# A nanobody against a bacterial 3-oxoacyl-ACP reductase

The target was a bacterial 3-oxoacyl-ACP reductase, an enzyme of fatty acid synthesis. All structures and outcomes described here are computed predictions, with no experiment behind them. Residues are numbered sequentially along each chain, not by an antibody scheme.

Target sequence: MSTGPLLQDQTAVVTGGSRGIGRSIVLTLASQGAKVTFLYCSNQVAADHTLKEAADLGLNVEAKQVDVRDAAACEEAVEEIAEQNDKIDILVNSAGIIRDNILGLLSKEDVEEVLTTNVIGVFNILRPVIPFMVSRRKGKIINISSVAGEKGGRGQTNYAASKGAINALTKALAVELAPRNIRVNCVAPGVIETEMSETIRQQAGDVVQSRILLGRFGQPEDVANAVLFFASGLSDYITGQVLHVDGGFKMS

Starting nanobody: QVQLQESGGGLVQAGGSLRLSCAASGRNIVLFTLGWYRQAPGKERELVATINPYENTKYADSVRGRFTIARDNAKNTVYLQMNSLNPEDTAVYYCNAFLRTAKEGLIYDYWGQGTQVTVSS

Folding the sequences together gives this model.
Amino acid sequence: MSTGPLLQDQTAVVTGGSRGIGRSIVLTLASQGAKVTFLYCSNQVAADHTLKEAADLGLNVEAKQVDVRDAAACEEAVEEIAEQNDKIDILVNSAGIIRDNILGLLSKEDVEEVLTTNVIGVFNILRPVIPFMVSRRKGKIINISSVAGEKGGRGQTNYAASKGAINALTKALAVELAPRNIRVNCVAPGVIETEMSETIRQQAGDVVQSRILLGRFGQPEDVANAVLFFASGLSDYITGQVLHVDGGFKMS
Amino acid sequence: QVQLQESGGGLVQAGGSLRLSCAASGRNIVLFTLGWYRQAPGKERELVATINPYENTKYADSVRGRFTIARDNAKNTVYLQMNSLNPEDTAVYYCNAFLRTAKEGLIYDYWGQGTQVTVSS
């Protein structure tokens, strides 16, 4: 029986850590003893707020401004983190965007931006991180997808495509990295109370909530707890899995 | 800048073994593809083995099954274990570290000075 923090002396990188689900992941992992560096693209105010909350709680958290779409910047940031922290034990890919519209009204840019950020951005981070994990034969990779990746609704074709790709990537990468003693898993949130879900909650909140078996929207901490499980030794026999954290949500 | 220094060469009898080492300094080599090349007198430099950052390996047909490349990123070092040596393996062996970065057009391609391996019959 363990009496210590689940992630003592471990180091983590979290993309998209300035707010919402990513912020809750940052704080949850750090509260369990990890040294966490989170990446954010442009919202300096949100990043500073996360850093201040971590500091007020005595947690070991740093931030780096990195656009995951910029492969060179990702490579440089990962090298700096690995040098500063000596290792990377945990990677959480939580950065993502939504550009919902029905297919006939989606612009080329709406599709490209979602796929580039949500899919290519994950590759841009994975590529430089994995060698550091392979070298040590130790690593936990957790991708954040969405129930939309399996059960996408009207207006979500680009987003659902991107999150379906992450589900598939998770499974394929788990096969490749198992011989290297690295686990790769995915958390697929349902409707979580965040800024990202604000539009659907404002426009169809009662209808969406009625489709949730547990009768409430999820909180960022509900997702962060699943990420903590996958980041810890408690899940050492689990790889290649997509866990829905959705309160039993079903699409009509 | 990366500097590469080979060691472990020398004279050996046919059927014998040698282990080459290449220590890198100036930068860690975790993201580099590392390799051993060799050049016999009067011949072109040829690939012997490579090992990428994911530790996937590739060997020249002439050395497959006899030579093993390995990397130790903690020591910033790449090794070539050479078994069942024959006189045709006599050459200068060069260490290489190659990285094509994510920046378009930016390539790092570093070479050591070489170490002599001589296999007597």

The starting design lay across two helical stretches of the target, one acidic and the other largely nonpolar. In CDR1, R27 formed a salt bridge with target E79, V30 rested on target P131 and F132, and L31 on target E79, P128 and P131. In CDR2, P53 and Y54 also covered target P131, E55 leaned on target V134, and N56 hydrogen-bonded to R180 in a target loop. Framework N73 hydrogen-bonded to target S135, while A102 of CDR3 sat against target A71 and A72 and made a backbone hydrogen bond to target E75.

1. N56Y was predicted to bind more tightly than the starting design. The asparagine's hydrogen bond to target R180 was lost, and the tyrosine only grazed that residue, while binder A102 gained packing against target E75. The hydrogen bond was evidently dispensable, perhaps because exposed polar groups are served nearly as well by water, but the local contacts did not explain the gain. This variant became the working design.

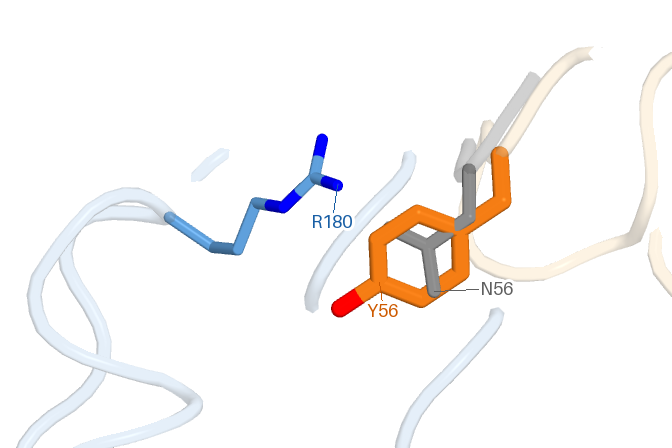
N56Y beside target R180, with the old side chain in gray, the new one in orange and target residues in blue. These views use one predicted model apiece and draw its polar contacts as dashes; a bond that most other predictions lack is treated as absent in the text.

2. Y54I gave a poorer predicted binder and was dropped. The tyrosine had packed against target I130 and P131 and hydrogen-bonded to the backbone of target R127. Isoleucine kept only the main-chain hydrogen bond to target R180, and binder A102 lost its packing on target E75. The site probably suits tyrosine because it offers both a nonpolar surface for the ring and a partner for the hydroxyl.

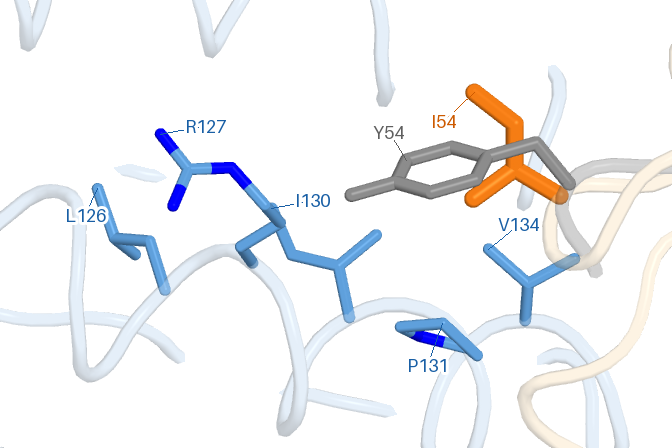
Y54I with target L126, R127, I130, P131 and V134.

3. With L99H, the modelled interface improved. The leucine in CDR3 had made no persistent contact, whereas histidine hydrogen-bonded to target E75. Packing on target A72 also passed from binder A102 to K103. An imidazole can donate a hydrogen bond to a carboxylate, as leucine cannot, which plausibly accounted for the gain. The edit joined N56Y in the working design.

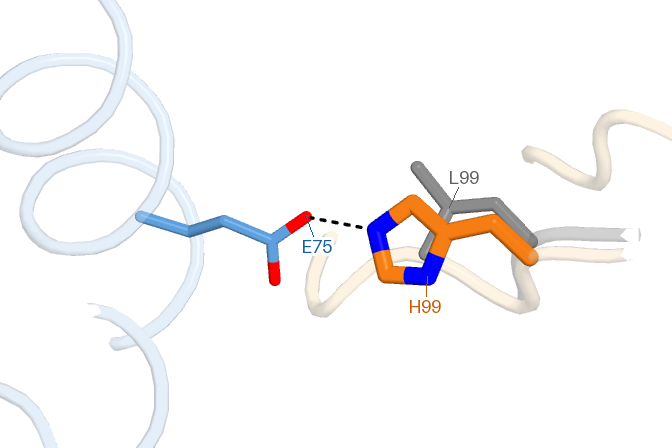
L99H and target E75.

4. Y56W+T101V scored far below the working design, and neither edit was kept. Tryptophan merely brushed target E176 and R180. Valine packed on target A72, where the threonine had only skimmed target E75, and binder H99 gained packing on that glutamate. However, binder A102 lost both its backbone hydrogen bond and its packing to target E75, L31 left target F132, and E104 came close to the like-charged target D70. A shift of CDR3 may have cost more than the new packing returned, although the blame could not be assigned to either edit alone.

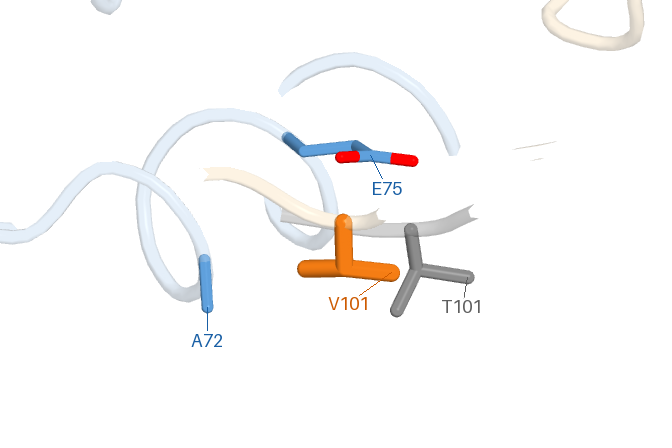
The T101V edit with target A72 and E75.

5. R27Y was predicted to be deleterious. The salt bridge to target E79 became a hydrogen bond, and binder K103 lost its packing on target A72. A polar link to the glutamate was thus not enough, possibly because the large, rigid ring fitted less easily than a flexible arginine. The working design kept R27.

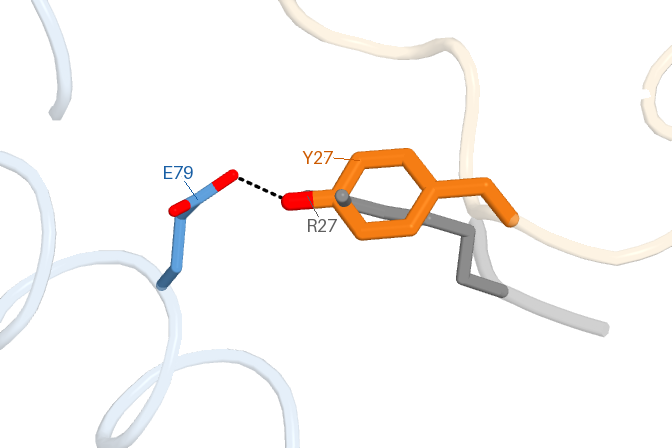
R27Y and target E79.

6. The variant carrying L31I was predicted to bind more weakly and was set aside. In the working design, the leucine bridged both helical stretches, touching target E75, E79, P128, P131 and F132. Isoleucine retained only F132. Binder V30 gained packing on target S135, but Y54 lost target P131 and K103 lost target A72. Since the two side chains are isomers, shape was the likely cause: branching next to the backbone seemed to suit this niche less well.

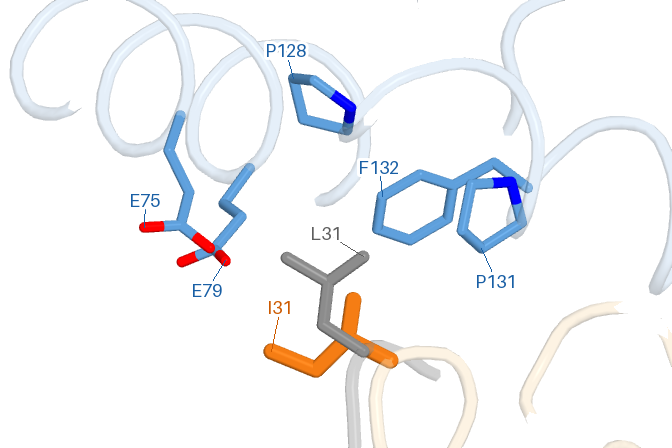
L31I with target E75, E79, P128, P131 and F132.

7. Under L31G+P53S, the modelled interface deteriorated sharply. No reliable binding arrangement emerged, so the new contacts could not be described. Glycine removed the side chain that had bridged the helices, and serine replaced a rigid ring lying on target P131 with a small polar group. Lost nonpolar packing and looser loops could both have contributed, and the share of each edit remained unknown. Both were discarded.

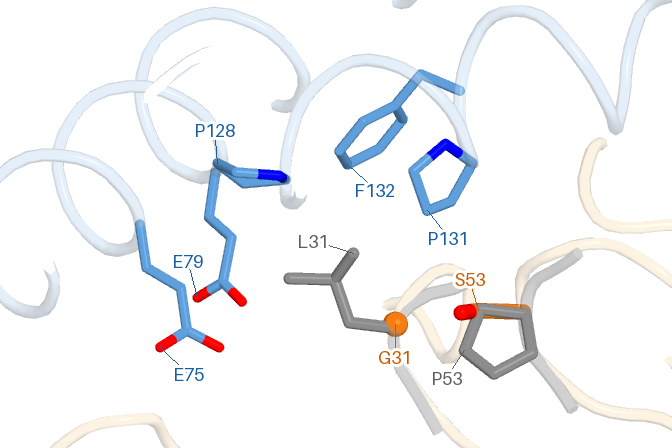
L31G+P53S with target E75, E79, P128, P131 and F132.

8. R27H was predicted to be neutral. Histidine made only glancing contact with target E79 in place of the salt bridge, and binder L31 lost its packing on target F132. The salt bridge was therefore not indispensable, and its loss alone could hardly explain the result with tyrosine. A smaller polar ring may simply have been easier to accommodate. The working design was unchanged.

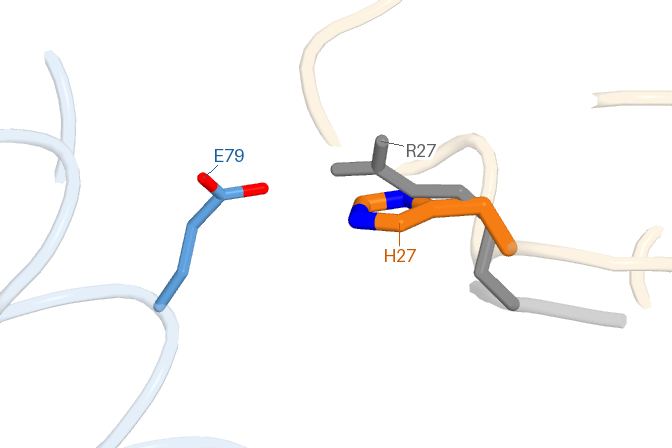
R27H and target E79.

9. N28R+E104P produced a better predicted binder. The asparagine in CDR1 had lain at the fringe of target E83 and F132, whereas the longer arginine hydrogen-bonded to the backbone of target A82. Binder position 104 had no lasting contact before or after, and binder N73 lost its hydrogen bond to target S135. Both edits made the nanobody less negative against an acidic surface, and proline may also have stiffened CDR3, but their contributions were not separated. The pair was carried into the working design.

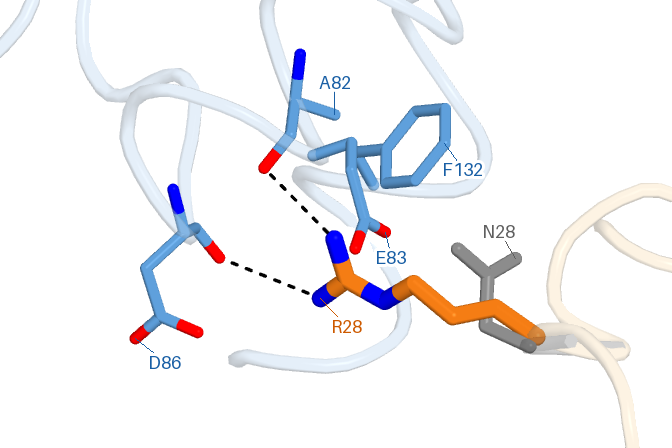
The N28R edit with target A82, E83, D86 and F132.

10. R27L scored below the new working design and was not adopted. Leucine gave up the salt bridge to target E79 and found no stable contact in return, although binder N73 regained its hydrogen bond to target S135. Taken with tyrosine and histidine, this suggested that the position preferred a polar side chain able to carry positive charge over a more hydrophobic one.

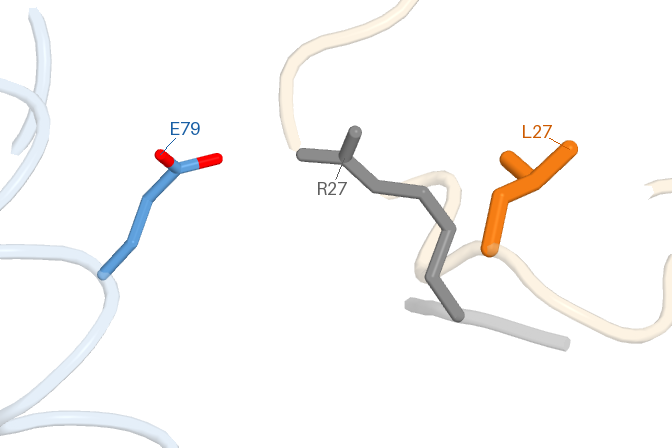
R27L and target E79.

11. F98L left predicted binding essentially unchanged. Neither side chain at this CDR3 position engaged the target consistently. The hydrogen bond from binder N73 to target S135 reappeared without evident benefit, and F98 was retained.

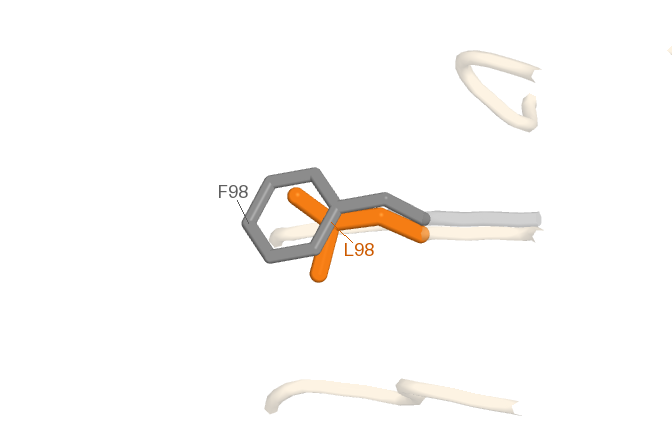
F98L, with no target residue near enough to be drawn.

12. D109N scored level with the working design. This CDR3 residue made no sustained contact as either aspartate or asparagine, so removing a negative charge away from the interface apparently mattered little. The edit was not kept.

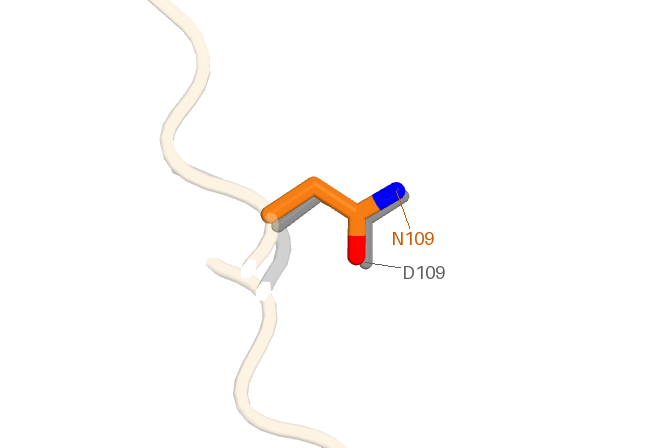
D109N, with no target residue within drawing range.

13. T57P was predicted to have no appreciable effect. Neither threonine nor proline held a contact with the target, and this part of CDR2 seemed to tolerate the more constrained backbone. The threonine stayed.

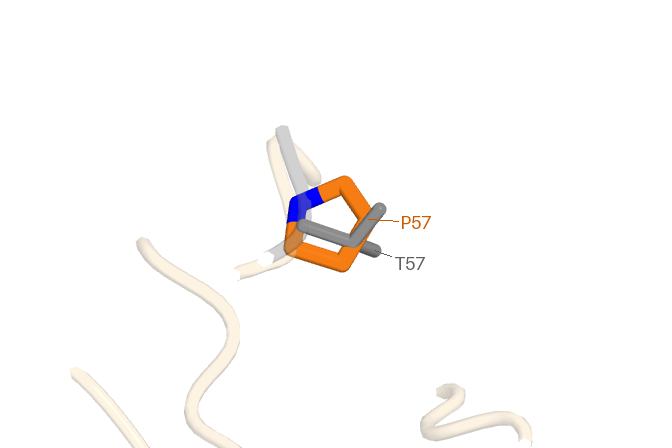
T57P, with no target residue close enough to show.

14. F98L+D109N was neither a better nor a poorer predicted binder. Both positions remained out of steady contact, and binder N73 again hydrogen-bonded to target S135. Two individually neutral edits showed no hidden cooperation, and the working design stood.

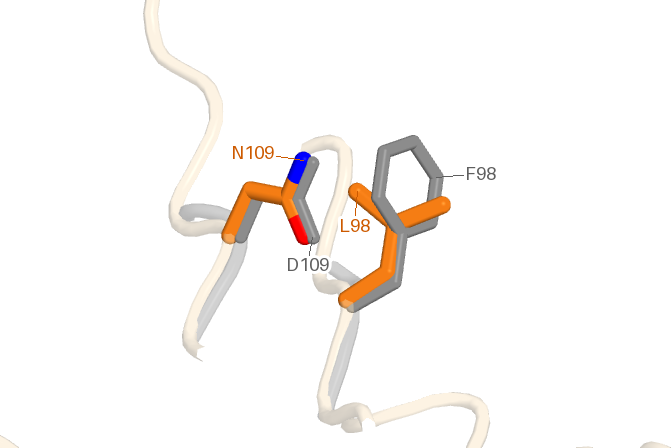
F98L+D109N, with no target residue near enough to appear.

The best design overall was variant 9, carrying N28R+N56Y+L99H+E104P. It was a far better predicted binder than the starting design, although confidence in its modelled interface was only moderate. Its contacts also included a salt bridge from binder E55 to target R137.

Final nanobody: QVQLQESGGGLVQAGGSLRLSCAASGRRIVLFTLGWYRQAPGKERELVATINPYEYTKYADSVRGRFTIARDNAKNTVYLQMNSLNPEDTAVYYCNAFHRTAKPGLIYDYWGQGTQVTVSS

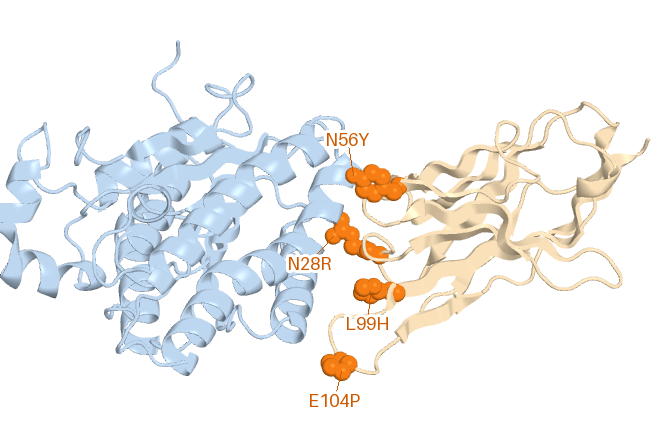
The final complex, with the target in pale blue, the nanobody in pale orange and side chains that differ from the start as orange spheres.

On this target, the predictions favored well-fitted nonpolar packing around target P128, I130, P131 and F132. Binder L31 and Y54 carried that packing, flanked by V30 and P53, with leucine supplying the shape to bridge the helices and tyrosine both a ring and a hydrogen bond. Along the acidic helix, the predictions favored hydrogen-bond donors and basic side chains: H99 and the A102 backbone toward target E75, arginine or histidine at binder position 27 near target E79, and R28 toward target A82, the last tested only together with P104. Tyrosine was preferred to asparagine at binder position 56, for reasons that remained unclear, while the edits at 57, 98 and 109 offered nothing. The changes to avoid were isoleucine at 31 or 54, tyrosine or leucine at 27, and the combinations L31G+P53S and Y56W+T101V.